# Nanobody mutations at the surface of the toxin RelE

The target was RelE from Bacillota, the mRNA-degrading toxin of the RelBE toxin-antitoxin system.

Target sequence: MANIIISPATGKYIKKLKDKNLKELFKEAFDEIKADPTVGEEKHGDLEGILSYGFRYNRTEYRVAYTVEYVNDELVVVILAGTHENFYREVKKYWNK

Starting nanobody sequence: QVQLQESGGGLVQPGGSLRLSCAASGFTSSELGASWVRQAPGEGREWVSSISYSGTKTYYADSVKGRFTIARDNVKNTLYLLMDSLKSDDTAVYYCARAYSDDGGTRRSWGQGTQVTVSS

Predicted structure:
Amino acid sequence: MANIIISPATGKYIKKLKDKNLKELFKEAFDEIKADPTVGEEKHGDLEGILSYGFRYNRTEYRVAYTVEYVNDELVVVILAGTHENFYREVKKYWNK
Amino acid sequence: QVQLQESGGGLVQPGGSLRLSCAASGFTSSELGASWVRQAPGEGREWVSSISYSGTKTYYADSVKGRFTIARDNVKNTLYLLMDSLKSDDTAVYYCARAYSDDGGTRRSWGQGTQVTVSS
Repeated sequence: MANIIISPATGKYIKKLKDKNLKELFKEAFDEIKADPTVGEEKHGDLEGILSYGFRYNRTEYRVAYTVEYVNDELVVVILAGTHENFYREVKKYWNK
Repeated sequence: QVQLQESGGGLVQPGGSLRLSCAASGFTSSELGASWVRQAPGEGREWVSSISYSGTKTYYADSVKGRFTIARDNVKNTLYLLMDSLKSDDTAVYYCARAYSDDGGTRRSWGQGTQVTVSS
């Protein structure tokens, strides 16, 4: 079971959401990723190293971008972004490496 | 839709080895990562190991690292867990879980489980 770190940008995005059901769905997504980091779709190209977890709510597709690393022999999941917009564009704001 | 069947469990002495398999059928969606989870009598579920769809990323719980190996064969649609140096603490029902993506988002399916018993 992994440790989880939520980026400041993701925290700010979730905090600004008015819909409590949507907030709960993001929490469930984080819990699923924490339980098994391989549930997401592997990205390639200039998003190499990024995984994407998706869910739908009110006909809108939401995605969570994350990375997985071993730190001192412990799994760490870093949540980079949550978005309902163009995944590639939103993740590229934070992923230039 | 997606149906998973584990096999390869059984009774083994401490220090022994087993290979678990998880065959999958009924896919109509994009497959993603897969994992093994175990549950000992009277205990909660314990994550054991995970593997990415590409097979290039593998992860293990500390309790099994160095002794267990996860692998997948995407042509045969089969997930494996090779267990070496088994201990009595490894006694549990082992479940495979496989993730997939459809138009509703990321989903997981679980198998029925296979019993592993390690006793002298």

Residues are numbered sequentially along each chain. The site centred on the RelE loop from D36 to H44, flanked by a helix bearing E32 and by strands bearing Y53 to R56, V68, Y70 and L75. All structures and effects described here are a model's predictions, plausible but untested by experiment.

## Y59H

Histidine in place of the binder's Y59, in CDR2, was predicted to weaken binding greatly. The tyrosine had rested against target T38, V68, Y70 and L75, whereas the variant could not be placed reliably. A smaller, more polar ring probably suited this largely nonpolar patch poorly.

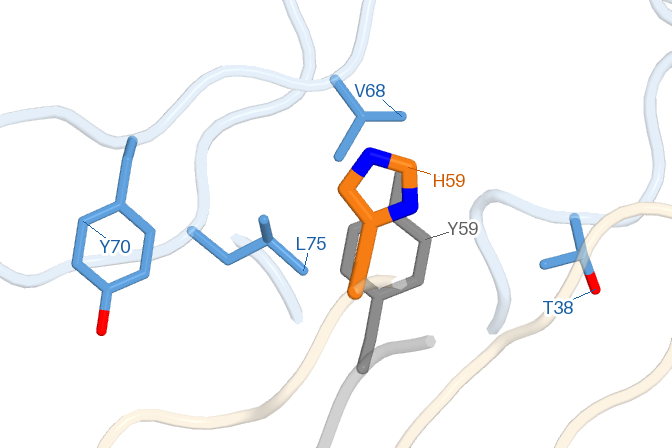
Y59H beside target T38, V68, Y70 and L75, with the old side chain gray, the new one orange and target residues blue. Dashes in these pictures mark polar contacts in a single prediction; the text counts only contacts that most of the models share.

## S50T

Predicted affinity fell sharply with S50T in CDR2. The serine had hydrogen-bonded to target D36 and lain against T38. Threonine kept the hydroxyl, yet no convincing complex emerged, suggesting little room for an added methyl group.

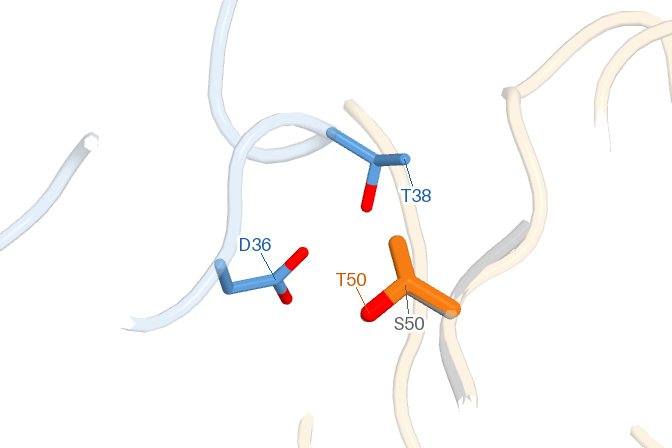
S50T laid onto the earlier design's pose, with target D36 and T38.

## Y59A

The mutation Y59A caused a large decrease in predicted affinity. The binder's position became uncertain, presumably because alanine could not span target T38, V68, Y70 and L75 as the ring had.

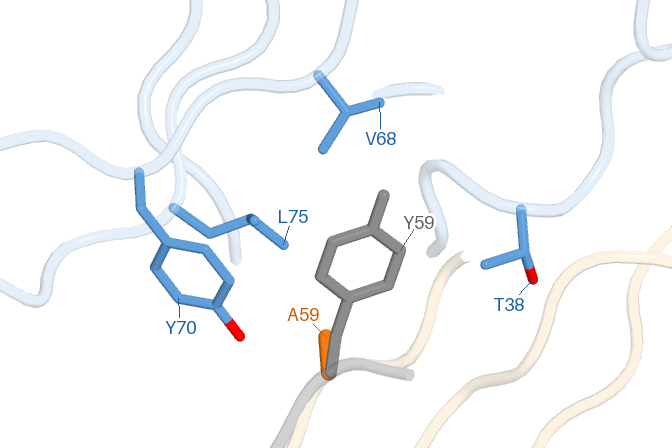
Y59A with target T38, V68, Y70 and L75.

## Y53W

Changing the binder's Y53, in CDR2, to tryptophan was predicted to weaken binding. The tyrosine had only grazed target E42, so its contacts did not explain why the variant lacked a reliable fit.

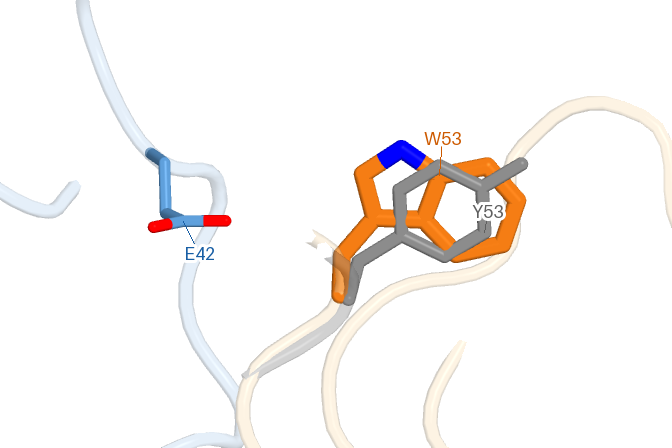
Y53W beside target E42.

## S50M

With S50M, predicted affinity dropped steeply. Methionine lacked the hydroxyl that had bonded to target D36, and the model found no dependable arrangement. Like threonine, it may have been too bulky beside target T38.

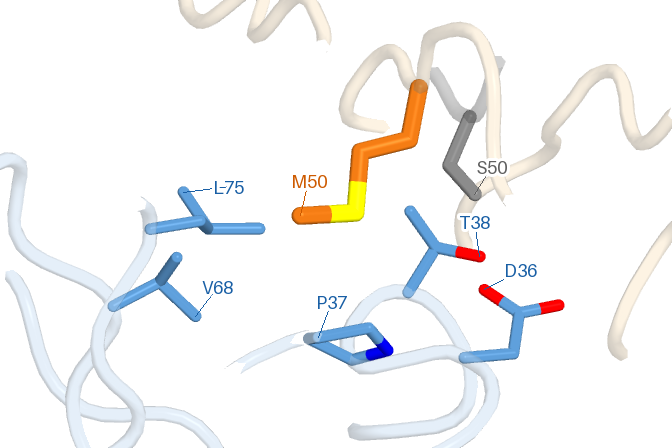
S50M with target D36, P37, T38, V68 and L75.

## T106I

In CDR3, T106I was predicted to weaken binding severely. The threonine had touched target V39 and Y53 and made two hydrogen bonds to the backbone of G54, one through its own backbone and one through its hydroxyl. Isoleucine could not supply the second, which may be why the variant had no clear placement.

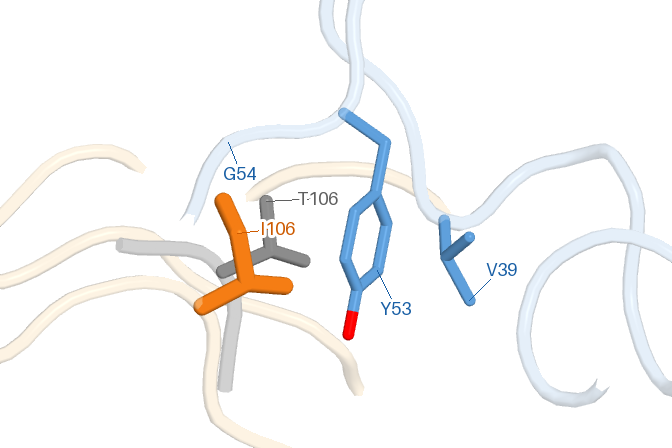
T106I laid onto the earlier design's pose, with target V39, Y53 and G54.

## Y59W

Predicted affinity decreased greatly with Y59W. No trustworthy complex remained, perhaps because the double ring was too large for the space that tyrosine had filled among target T38, V68, Y70 and L75.

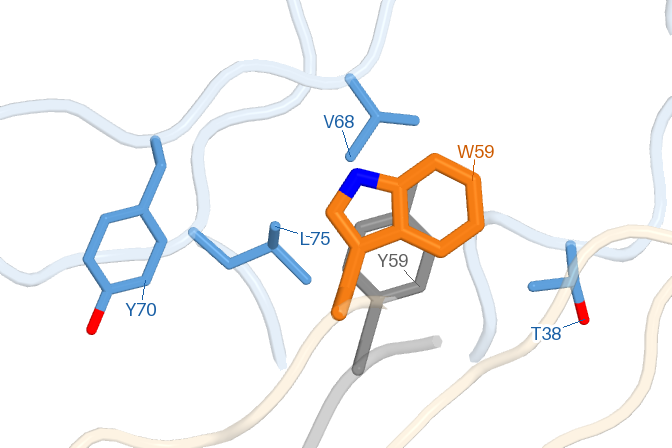
Y59W with target T38, V68, Y70 and L75.

## S54L

Leucine at the binder's S54, in CDR2, was predicted to make binding much weaker. The serine had hydrogen-bonded to target E42 through both backbone and side chain, while the variant's orientation was unresolved. Trading a hydroxyl for a hydrocarbon beside a carboxylate was probably unfavorable.

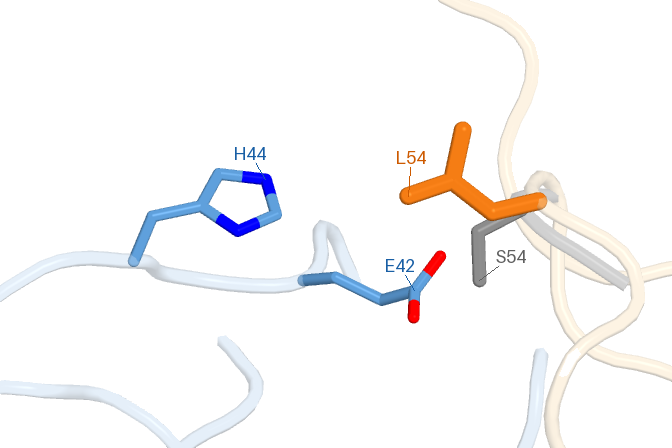
S54L laid onto the earlier design's pose, with target E42 and H44.

## Y59F

The mutation Y59F was predicted to strengthen binding, and this variant replaced the start as the best design so far. Phenylalanine met the same target residues, T38, V68, Y70 and L75. The six-membered ring thus appeared sufficient, although the unchanged contacts did not explain the gain.

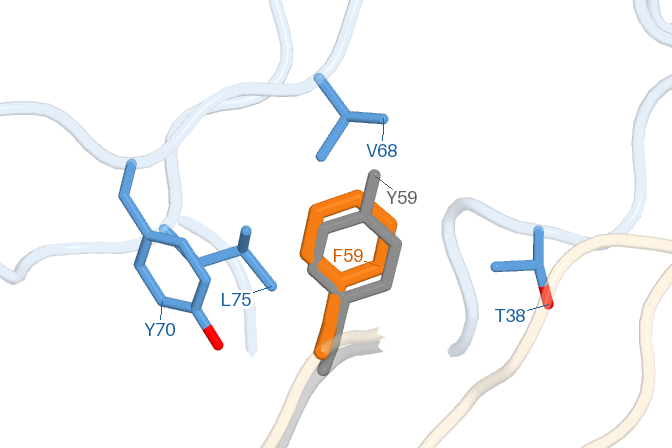
Y59F with target T38, V68, Y70 and L75.

## L32Y

Predicted affinity increased when L32Y was added in CDR1, and the mutation was carried forward with F59. Tyrosine lay against target V39, G40 and E41, as leucine had, but neighboring contacts shifted. Binder E31 gained a backbone hydrogen bond with target E42 and a hydrogen bond to H44, and binder S35 gained one to target T38. Meanwhile, binder G33 and I51 lost their backbone bonds to target T38, and binder S52 lost contact with target E42. The larger ring may have reseated CDR1 along the target loop.

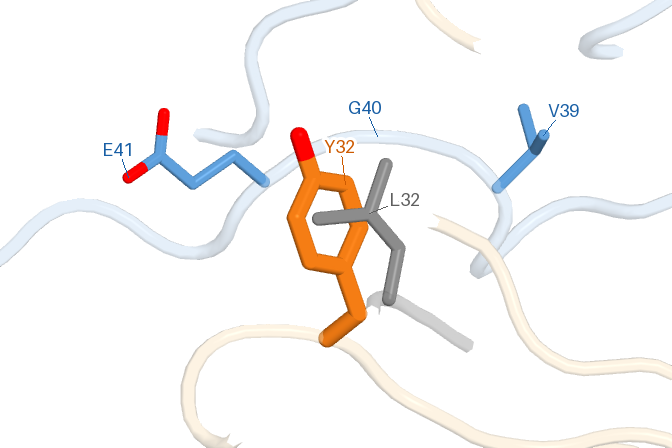
L32Y with target V39, G40 and E41.

## R108Y

Relative to this double mutant, R108Y in CDR3 was predicted to weaken binding greatly. The arginine had formed salt bridges with target E32 and D36 and leaned on V39. Neutral tyrosine could not pair with those charges, a likely reason that the variant found no secure position.

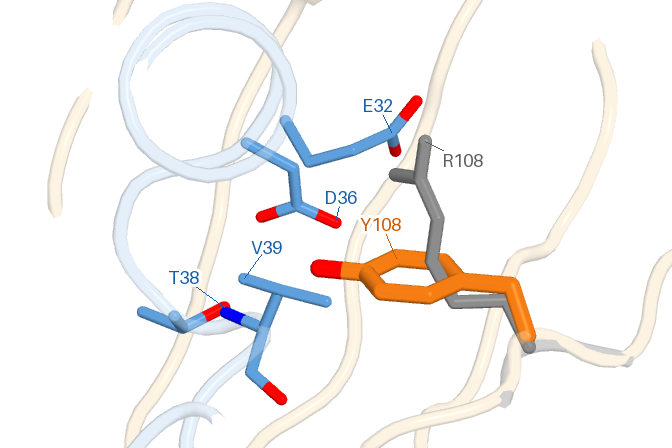
R108Y laid onto the earlier design's pose, with target E32, D36, T38 and V39.

## T106S

A large decrease in predicted affinity followed T106S. Serine kept both hydrogen bonds to target G54 and the contact with target Y53, but no longer reached V39. Elsewhere, binder S35 lost its bond to target T38, and framework W47 lost contact with target P37 and L75. Threonine's methyl group therefore seemed to help seat the wider interface.

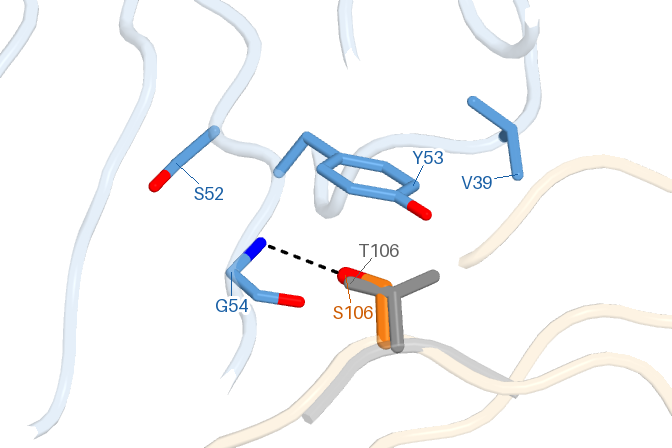
T106S with target V39, S52, Y53 and G54.

## T106L

Leucine at position 106 was predicted to weaken binding substantially. It had no hydroxyl to offer target G54, and the complex could not be modelled with confidence. Together, the substitutions here suggested that both threonine's hydroxyl and its methyl mattered.

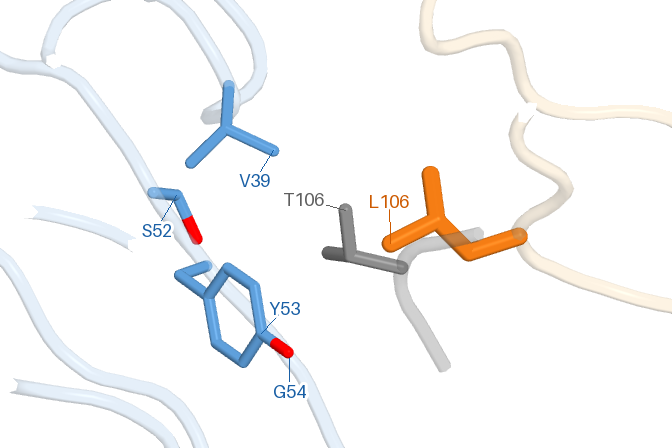
T106L laid onto the earlier design's pose, with target V39, S52, Y53 and G54.

## G105E

The CDR3 mutation G105E increased predicted affinity and joined Y32 and F59 in the best design so far. Glycine had scarcely brushed target G54 and F55. Glutamate lay against F55 and R56, and binder G104 gained a backbone hydrogen bond with target F55. Better packing along this strand was a plausible cause, as no salt bridge to R56 appeared.

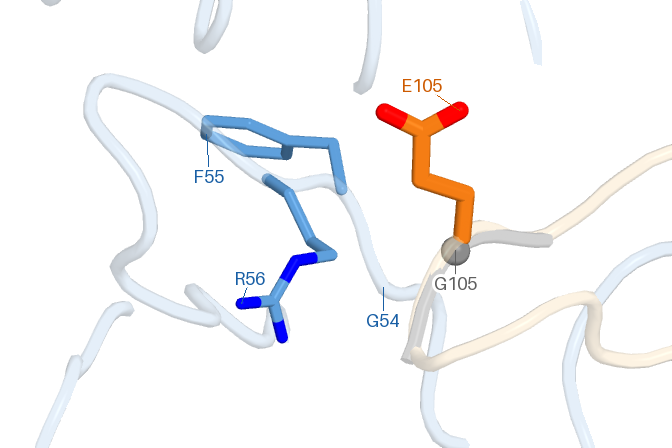
G105E with target G54, F55 and R56.

## E105Q

Predicted affinity was essentially unchanged by E105Q, so E105 stayed. Glutamine still touched target F55 and exchanged packing against R56 for a hydrogen bond to its backbone. A negative charge was apparently unnecessary here.

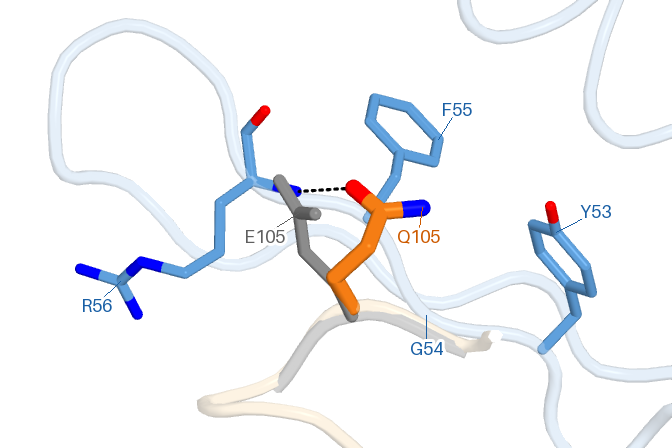
E105Q with target Y53, G54, F55 and R56.

## F59Y

Restoring tyrosine with F59Y left predicted affinity about the same, and F59 was retained. Both rings contacted target T38, V68, Y70 and L75. Phenylalanine's earlier advantage was not evident in this background, and the contacts did not show why.

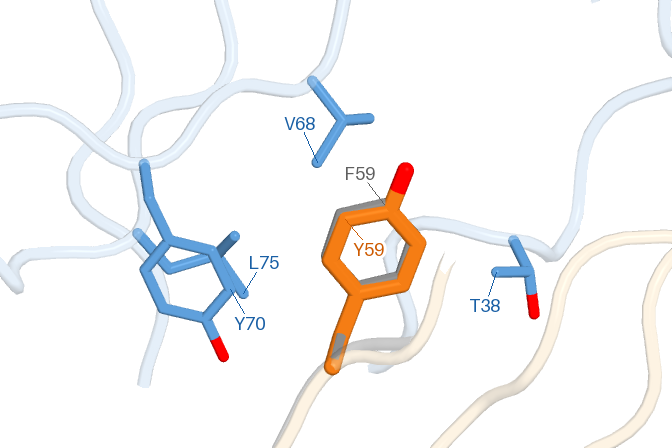
F59Y with target T38, V68, Y70 and L75.

## The final design and what the site favors

The best design overall combined L32Y, Y59F and G105E. It was predicted to bind much more strongly than the start, with moderate confidence in the modelled interface.

Final sequence: QVQLQESGGGLVQPGGSLRLSCAASGFTSSEYGASWVRQAPGEGREWVSSISYSGTKTFYADSVKGRFTIARDNVKNTLYLLMDSLKSDDTAVYYCARAYSDDGETRRSWGQGTQVTVSS

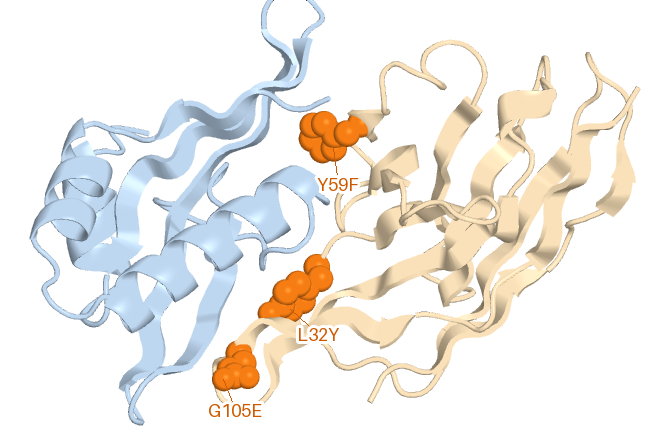
The final complex, with RelE pale blue, the nanobody pale orange and the side chains from L32Y, Y59F and G105E as orange spheres.

The predictions favor a binder that holds the central RelE loop and the strands beside it with closely fitted side chains. In CDR2, this means a small serine at 50 for target D36 and T38, serine at 54 near target E42, and phenylalanine or tyrosine at 59 for the patch formed by T38, V68, Y70 and L75. In CDR1, tyrosine at 32 is preferred to leucine against target V39 to E41. In CDR3, the favored residues are glutamate or glutamine at 105 beside target F55 and R56, threonine at 106 to reach both V39 and the G54 backbone, and arginine at 108 for the acidic E32 and D36.

The predictions argue against enlarging binder position 50, placing tryptophan at 53 or 59, shrinking the ring at 59, or replacing the arginine at 108 with tyrosine. They also disfavor hydrocarbon side chains in place of the hydroxyls at 54 and 106. At 50 and 106, even a single methyl group added or removed, respectively, carried a large predicted cost.